Side-chain changes in a minibinder against a YceI-like protein

A tyrosine on a beta strand, with acidic residues nearby, marked the binding site on the target, a lipid/polyisoprenoid-binding YceI-like domain-containing protein from Alphaproteobacteria. An 83-residue minibinder laid its second helix across these strands, with its first and fourth helices reaching the surrounding loops. All structures and binding outcomes here are predictions, with no experimental measurements behind them.

Target sequence: MLRSAITAFGFLAVAIPVAAAEPGGAASGTIAGEEIELSVWTEQSDYTSSSFSIYFRASALRERGLGNLSLGAEWIGDLDGDFLSAEIDVPILDTDPYHSYRADLNDALSLTITSASYQGGLLAIAGQVEGVLTSMDRIALRNPEPDDTLSVNLTFEAVLSLLQ

Starting binder: RRLTPAQREDAERFLRVLRRLAAGEPPFPPFRAFKMRQLGQVLASHYAGTEFAAAAYRAGEDFARRHLGEDQAEDFLGYFRPR

Each trial changed the parent sequence, meaning the best binder so far, and was compared with it. Only improvements were carried forward.

In trial 1, His46→Leu in helix 2 was expected to leave affinity about the same. Leucine gave up hydrogen bonds to target Glu74 and the Trp75 backbone, but lay against target Ile76 and now Leu84, perhaps an even exchange.

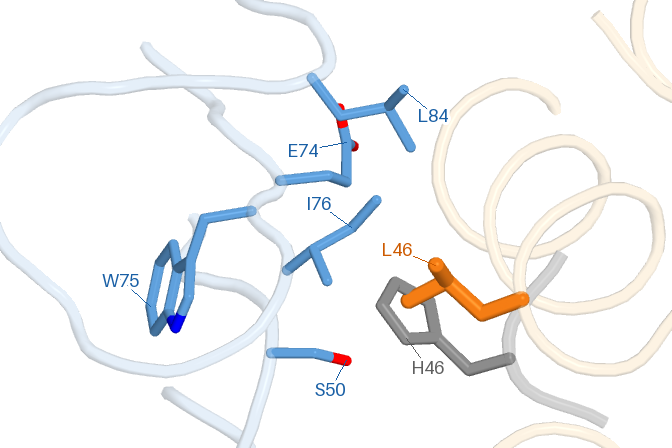
His46→Leu near target Glu74, Trp75, Ile76 and Leu84, with the old side chain gray, the new orange and target residues blue. Dashes in these pictures mark polar contacts in a single prediction; the description keeps to bonds found in a majority of the models.

Trial 2, Phe31→Glu in helix 2, also made little difference to predicted binding. Glutamate retained the ring's contact with target Tyr55 and the backbone hydrogen bond to it, traded target Gln44 for Trp41, and hydrogen-bonded to target Asn68. An aromatic ring seemed dispensable here.

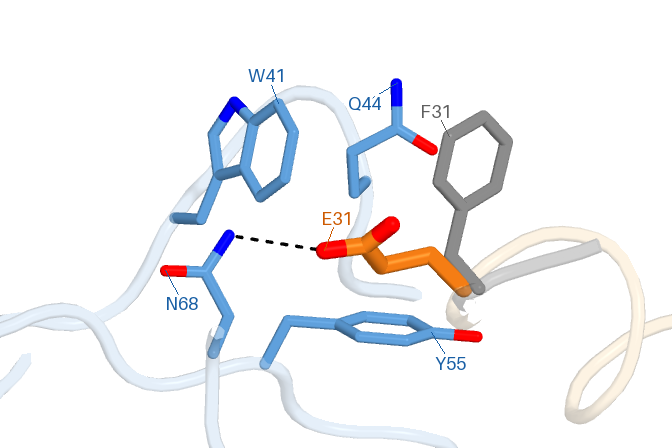
Phe31→Glu near target Trp41, Gln44, Tyr55 and Asn68.

With Phe14→Ile in helix 1, the trial 3 design was predicted to bind much more tightly and became the parent sequence. Both side chains touched target Thr48 and Leu163, but binder Asp10 now reached target Ser49, and binder Arg13 reached target Leu162. The smaller, branched residue may have let the helix settle closer.

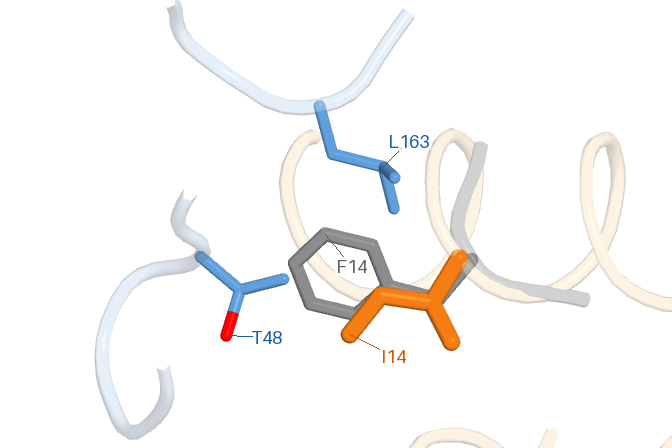
Phe14→Ile beside target Thr48 and Leu163.

Trial 4 combined Phe31→Arg/Arg37→Lys/Leu39→Ala in helix 2 and was expected to reduce affinity greatly. Arg31 preserved its predecessor's packing, whereas Lys37 lost the salt bridge to target Glu87 and Ala39 fell short of target Leu163. Either loss could have contributed.

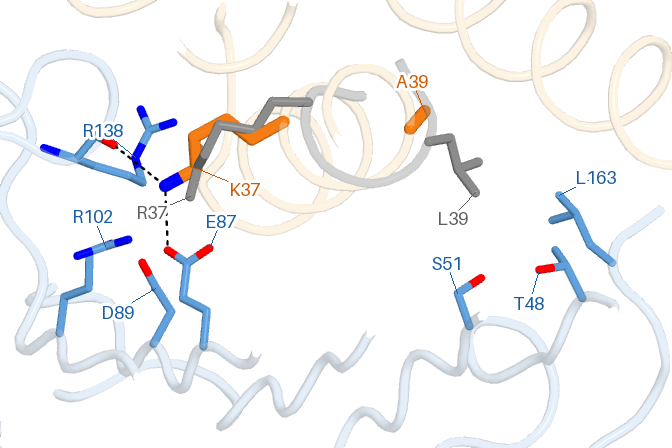
Arg37→Lys/Leu39→Ala with target Glu87, Arg102, Arg138 and Leu163.

In trial 5, Asp10→Leu/Pro30→Asp/Arg83→Leu was predicted to bind far more weakly. Leucine's side chain cannot hydrogen-bond, so position 10 lost its links to target Ser49, and the terminal position 83 those to target Glu74 and Ser85. Asp30 left target Pro91 and formed a salt bridge with target Arg138, apparently without compensating.

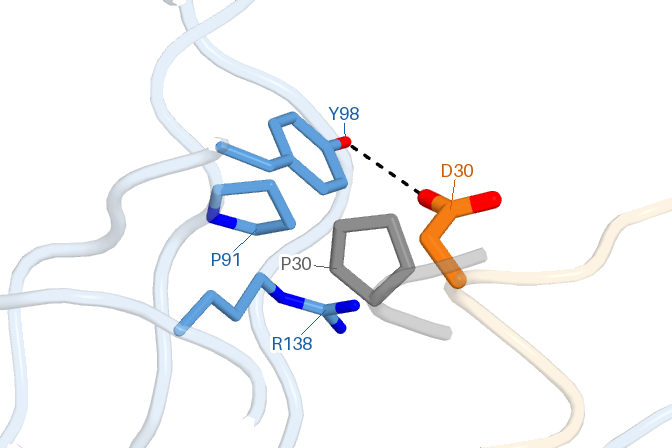
Pro30→Asp among target Pro91, Tyr98 and Arg138.

Expected affinity held roughly steady in trial 6, Gln41→Arg/Tyr79→Asp/Arg83→Gly. In helix 2, Arg41 replaced a hydrogen bond to target Glu74 with salt bridges to target Glu74 and Glu87. These may have offset the withdrawal of position 79 from target Leu141 and the loss of all steady contact at position 83.

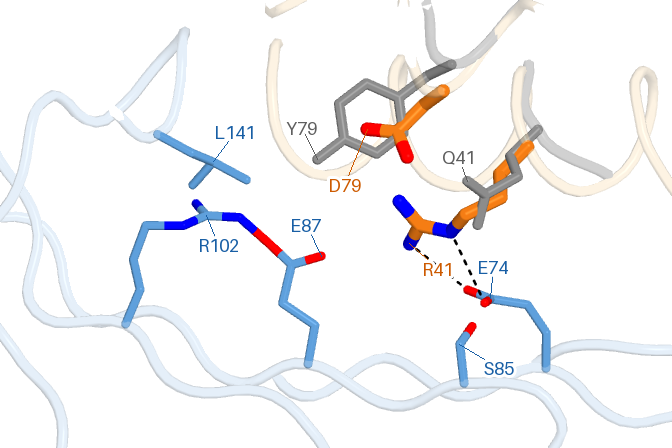
Gln41→Arg/Tyr79→Asp with target Glu74, Glu87 and Leu141.

Trial 7, Ser45→His in helix 2, was predicted to bind about as tightly as the parent sequence. Unlike serine, histidine reached target Leu84 and hydrogen-bonded to target Glu74, but binder Arg83 lost its salt bridge to that same glutamate.

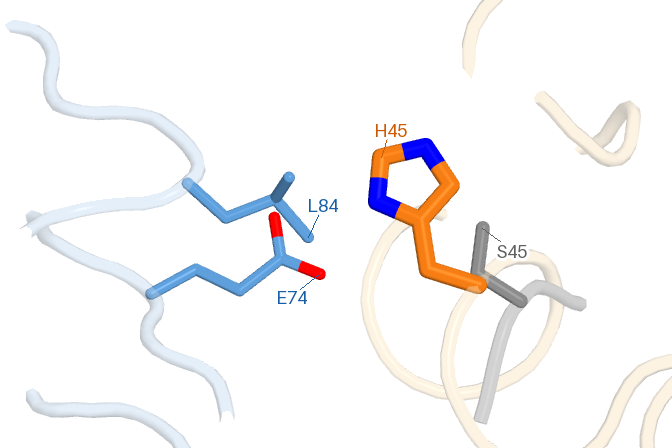
Ser45→His beside target Glu74 and Leu84.

The changes of trial 8, Leu39→Tyr/Gln72→Arg/Asp75→Ser, were expected to reduce affinity. Tyr39 kept contact with target Leu163 and added hydrogen bonds to target Asp46. In helix 4, Arg72 gained a salt bridge to target Asp137 while Ser75 lost one to target Arg142. These contacts did not readily explain the decline.

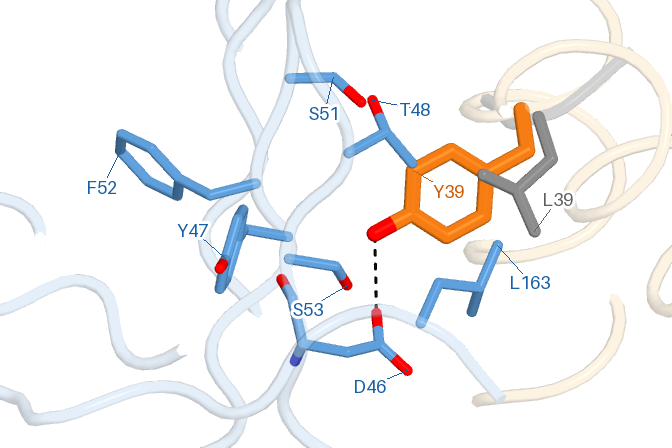
Leu39→Tyr near target Asp46, Thr48, Ser53 and Leu163.

Trial 9, Phe31→Glu/Arg32→Asp/Ser45→His, was expected to enhance affinity and supplied the new parent sequence. Glu31 again hydrogen-bonded to target Asn68, and His45 to target Glu74. Asp32 only grazed target Gln44, where arginine had made no steady contact. The changes at 31 and 45 had each been neutral alone, and Asp32 was not tested alone, so the gain could be assigned only to the combination.

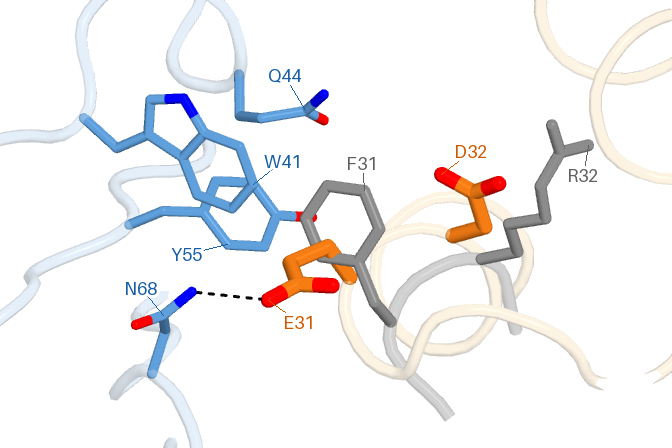
Phe31→Glu/Arg32→Asp with target Trp41, Gln44, Tyr55 and Asn68.

In trial 10, Arg37→Lys/Asp71→Glu/Asp75→Ala left predicted affinity essentially unchanged. Lys37 lost salt bridges to target Glu87 and Asp89 but kept a hydrogen bond to the backbone of target Arg138. In helix 4, Glu71 took over from Asp75 in pairing with target Arg142. Lysine was thus tolerable in this setting, hinting that the other changes mattered in trial 4.

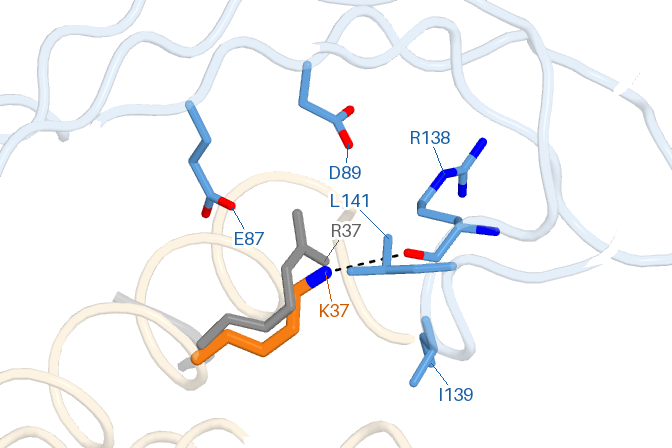
Arg37→Lys near target Glu87, Asp89 and Arg138.

Trial 11, Arg13→Gln/Glu31→Gly/Lys35→Val, was predicted to bind much more weakly, and the binder could not be placed reliably. In the parent sequence, Arg13 had rested on target Leu162 and Leu163, Glu31 on target Tyr55, and Lys35 of helix 2 had paired with target Asp46. The effects of the three changes could not be separated.

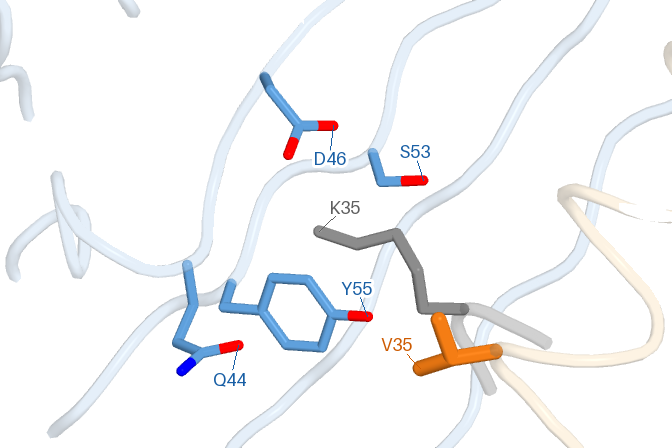
Lys35→Val, laid onto the parent sequence's pose, with target Gln44, Asp46, Ser53 and Tyr55.

Reduced affinity was expected from Arg13→Lys/Phe34→Leu/Arg37→Glu in trial 12. Lys13 lost target Leu162, and Leu34 in helix 2 no longer covered target Ser70, Leu71, Gly72 and Glu87 as the ring had. Glu37 made no lasting contact, plausibly repelled by the acidic residues that had paired with arginine.

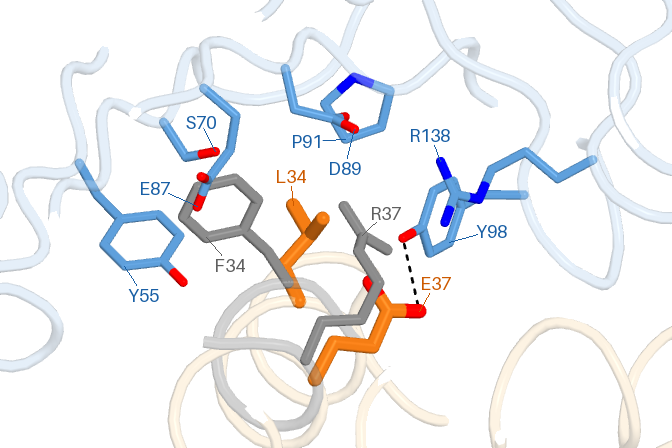
Phe34→Leu/Arg37→Glu with target Tyr55, Ser70, Glu87 and Asp89.

Trial 13, Asp10→Gln/Phe34→Trp/Arg37→Val, was likewise predicted to bind more weakly. Tryptophan covered the same target residues as phenylalanine. The likelier causes were the departure of Gln10 from target Ser49 and the inability of the short, uncharged Val37 to replace arginine's polar bonds.

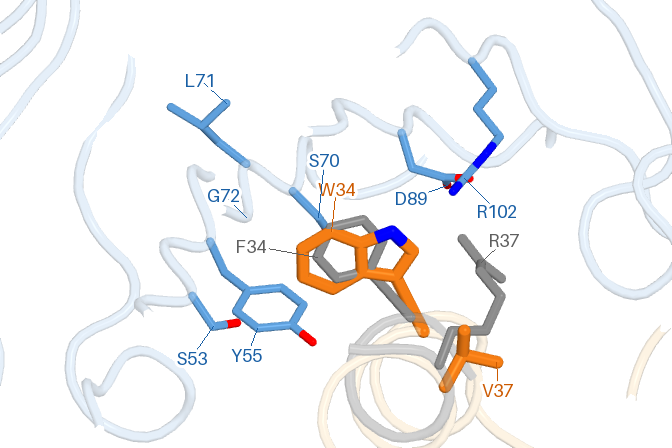
Phe34→Trp/Arg37→Val with target Tyr55, Ser70, Leu71, Gly72 and Asp89.

In trial 14, Asp10→Tyr alone was expected to reduce affinity. The ring lay against target Thr48, Ser49 and Leu162 but lacked aspartate's hydrogen bonds to the serine's side chain and backbone. Leucine and glutamine had lost these too, suggesting that the bonds mattered more than added bulk.

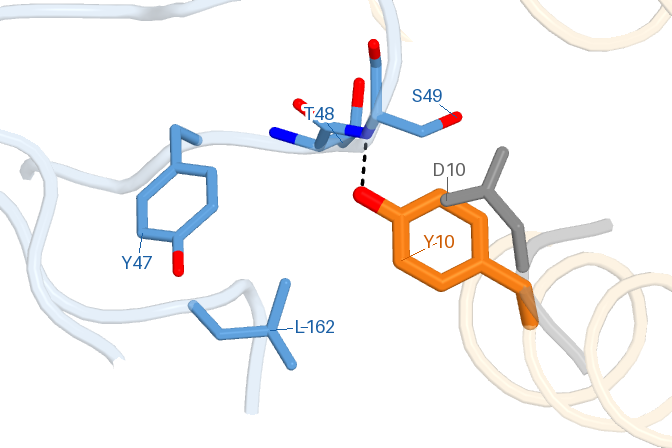
Asp10→Tyr beside target Thr48, Ser49 and Leu162.

With Lys35→Glu, the trial 15 design was predicted to bind far more weakly, and no dependable bound arrangement emerged. Lysine had paired with target Asp46, hydrogen-bonded to the backbone of target Gln44 and lain along target Ser53 and Tyr55. Reversing its charge probably turned a central attraction into repulsion.

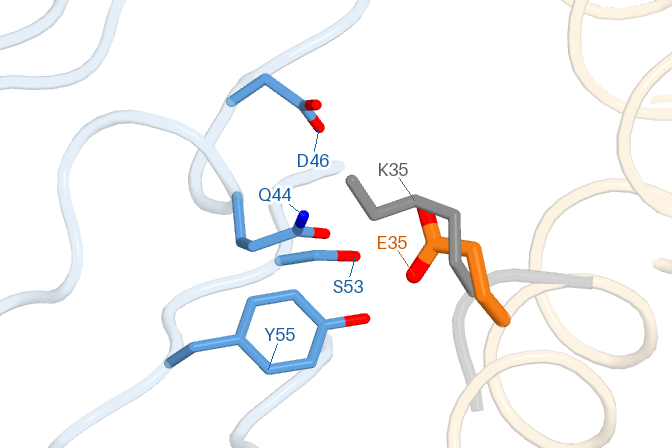
Lys35→Glu, laid onto the parent sequence's pose, near target Gln44, Asp46, Ser53 and Tyr55.

Trial 16, Ile14→Leu/Ala33→Phe/Lys35→Ala, was expected to reduce affinity sharply, leaving the binder's placement uncertain. Alanine could not pair with target Asp46, which fitted the other results at position 35. Reshaping position 14, or enlarging position 33, previously clear of the target, might also have contributed.

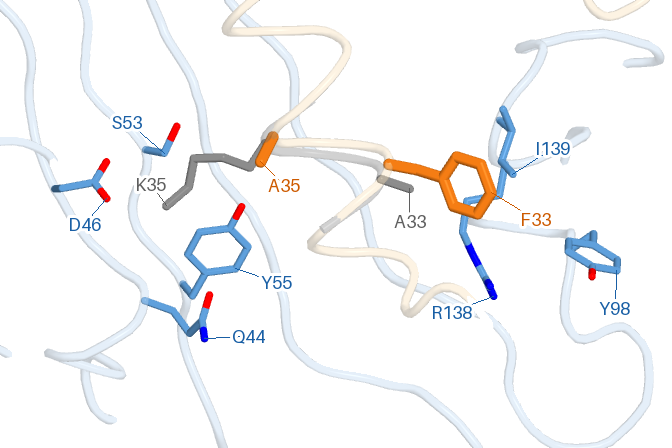
Ala33→Phe/Lys35→Ala, laid onto the parent sequence's pose, with target Asp46, Tyr55, Tyr98 and Arg138.

In trial 17, Asp71→Ser/Gln72→His/Arg83→Met scarcely altered predicted binding. Position 72 moved from target Ala140 to target Tyr98, Ile139 and Asp137. Ser71 surrendered only a glancing contact with target Arg142, and Met83 still touched target Leu84, suggesting a tolerant periphery.

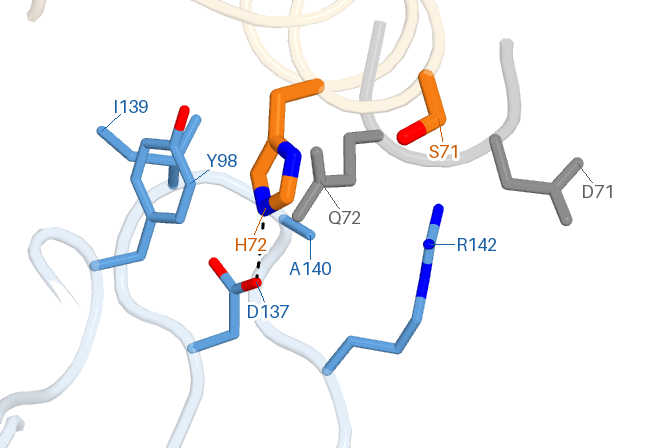
Asp71→Ser/Gln72→His with target Tyr98, Asp137, Ala140 and Arg142.

Trial 18, Val42→Ala in helix 2, had no appreciable effect on expected affinity. Valine had only brushed target Thr48, Ser50, Ser51 and Glu74, and alanine still skimmed the last two, so there was probably little to lose.

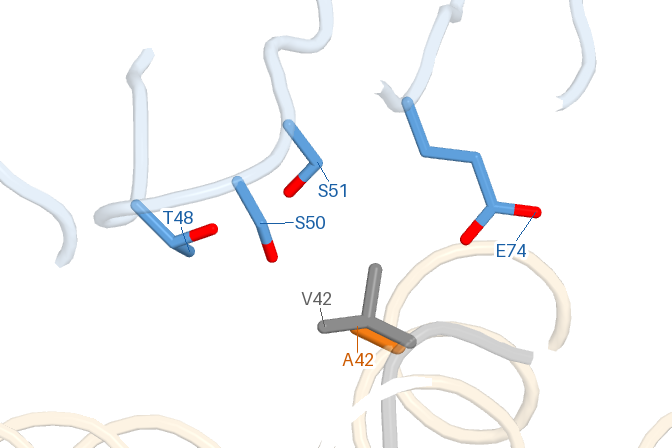
Val42→Ala near target Thr48, Ser50, Ser51 and Glu74.

The best design overall was that of trial 9. It carried Phe14→Ile/Phe31→Glu/Arg32→Asp/Ser45→His and was predicted to bind much more tightly than the starting binder, with a confidently modelled interface.

Final binder: RRLTPAQREDAERILRVLRRLAAGEPPFPPEDAFKMRQLGQVLAHHYAGTEFAAAAYRAGEDFARRHLGEDQAEDFLGYFRPR

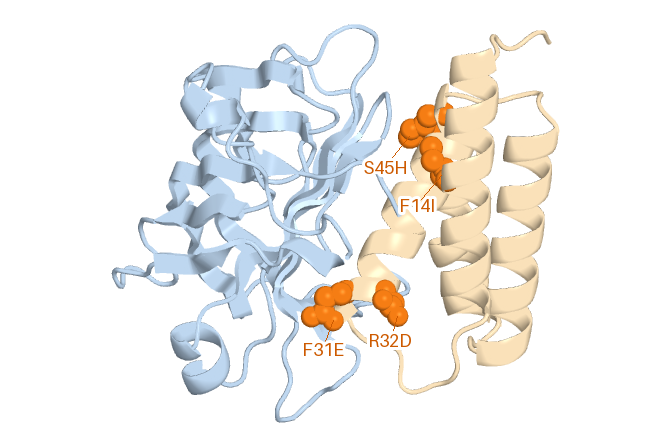
The final complex, with the target pale blue, the binder pale orange and side chains differing from the start as orange spheres.

For this target, the predictions favored a binder whose second helix presented positive charge to the acidic strands: above all Lys35 against target Asp46, and arginine or lysine at 37 near target Glu87 and Asp89. Between them, Phe34 provided broad aromatic cover. In helix 1 they favored isoleucine over phenylalanine at 14, against target Thr48 and Leu163, and aspartate at 10 to hydrogen-bond with target Ser49. Binder Glu31, Asp32 and His45 were favored as a set, while positions 42, 46 and 71 tolerated the changes tried. The predictions argued most directly against an acid at binder position 35 or a bulky ring at 10. Less directly, through combined changes, they argued against any other loss of Lys35, an acidic or hydrophobic residue at 37, and replacement of Phe34 or Leu39.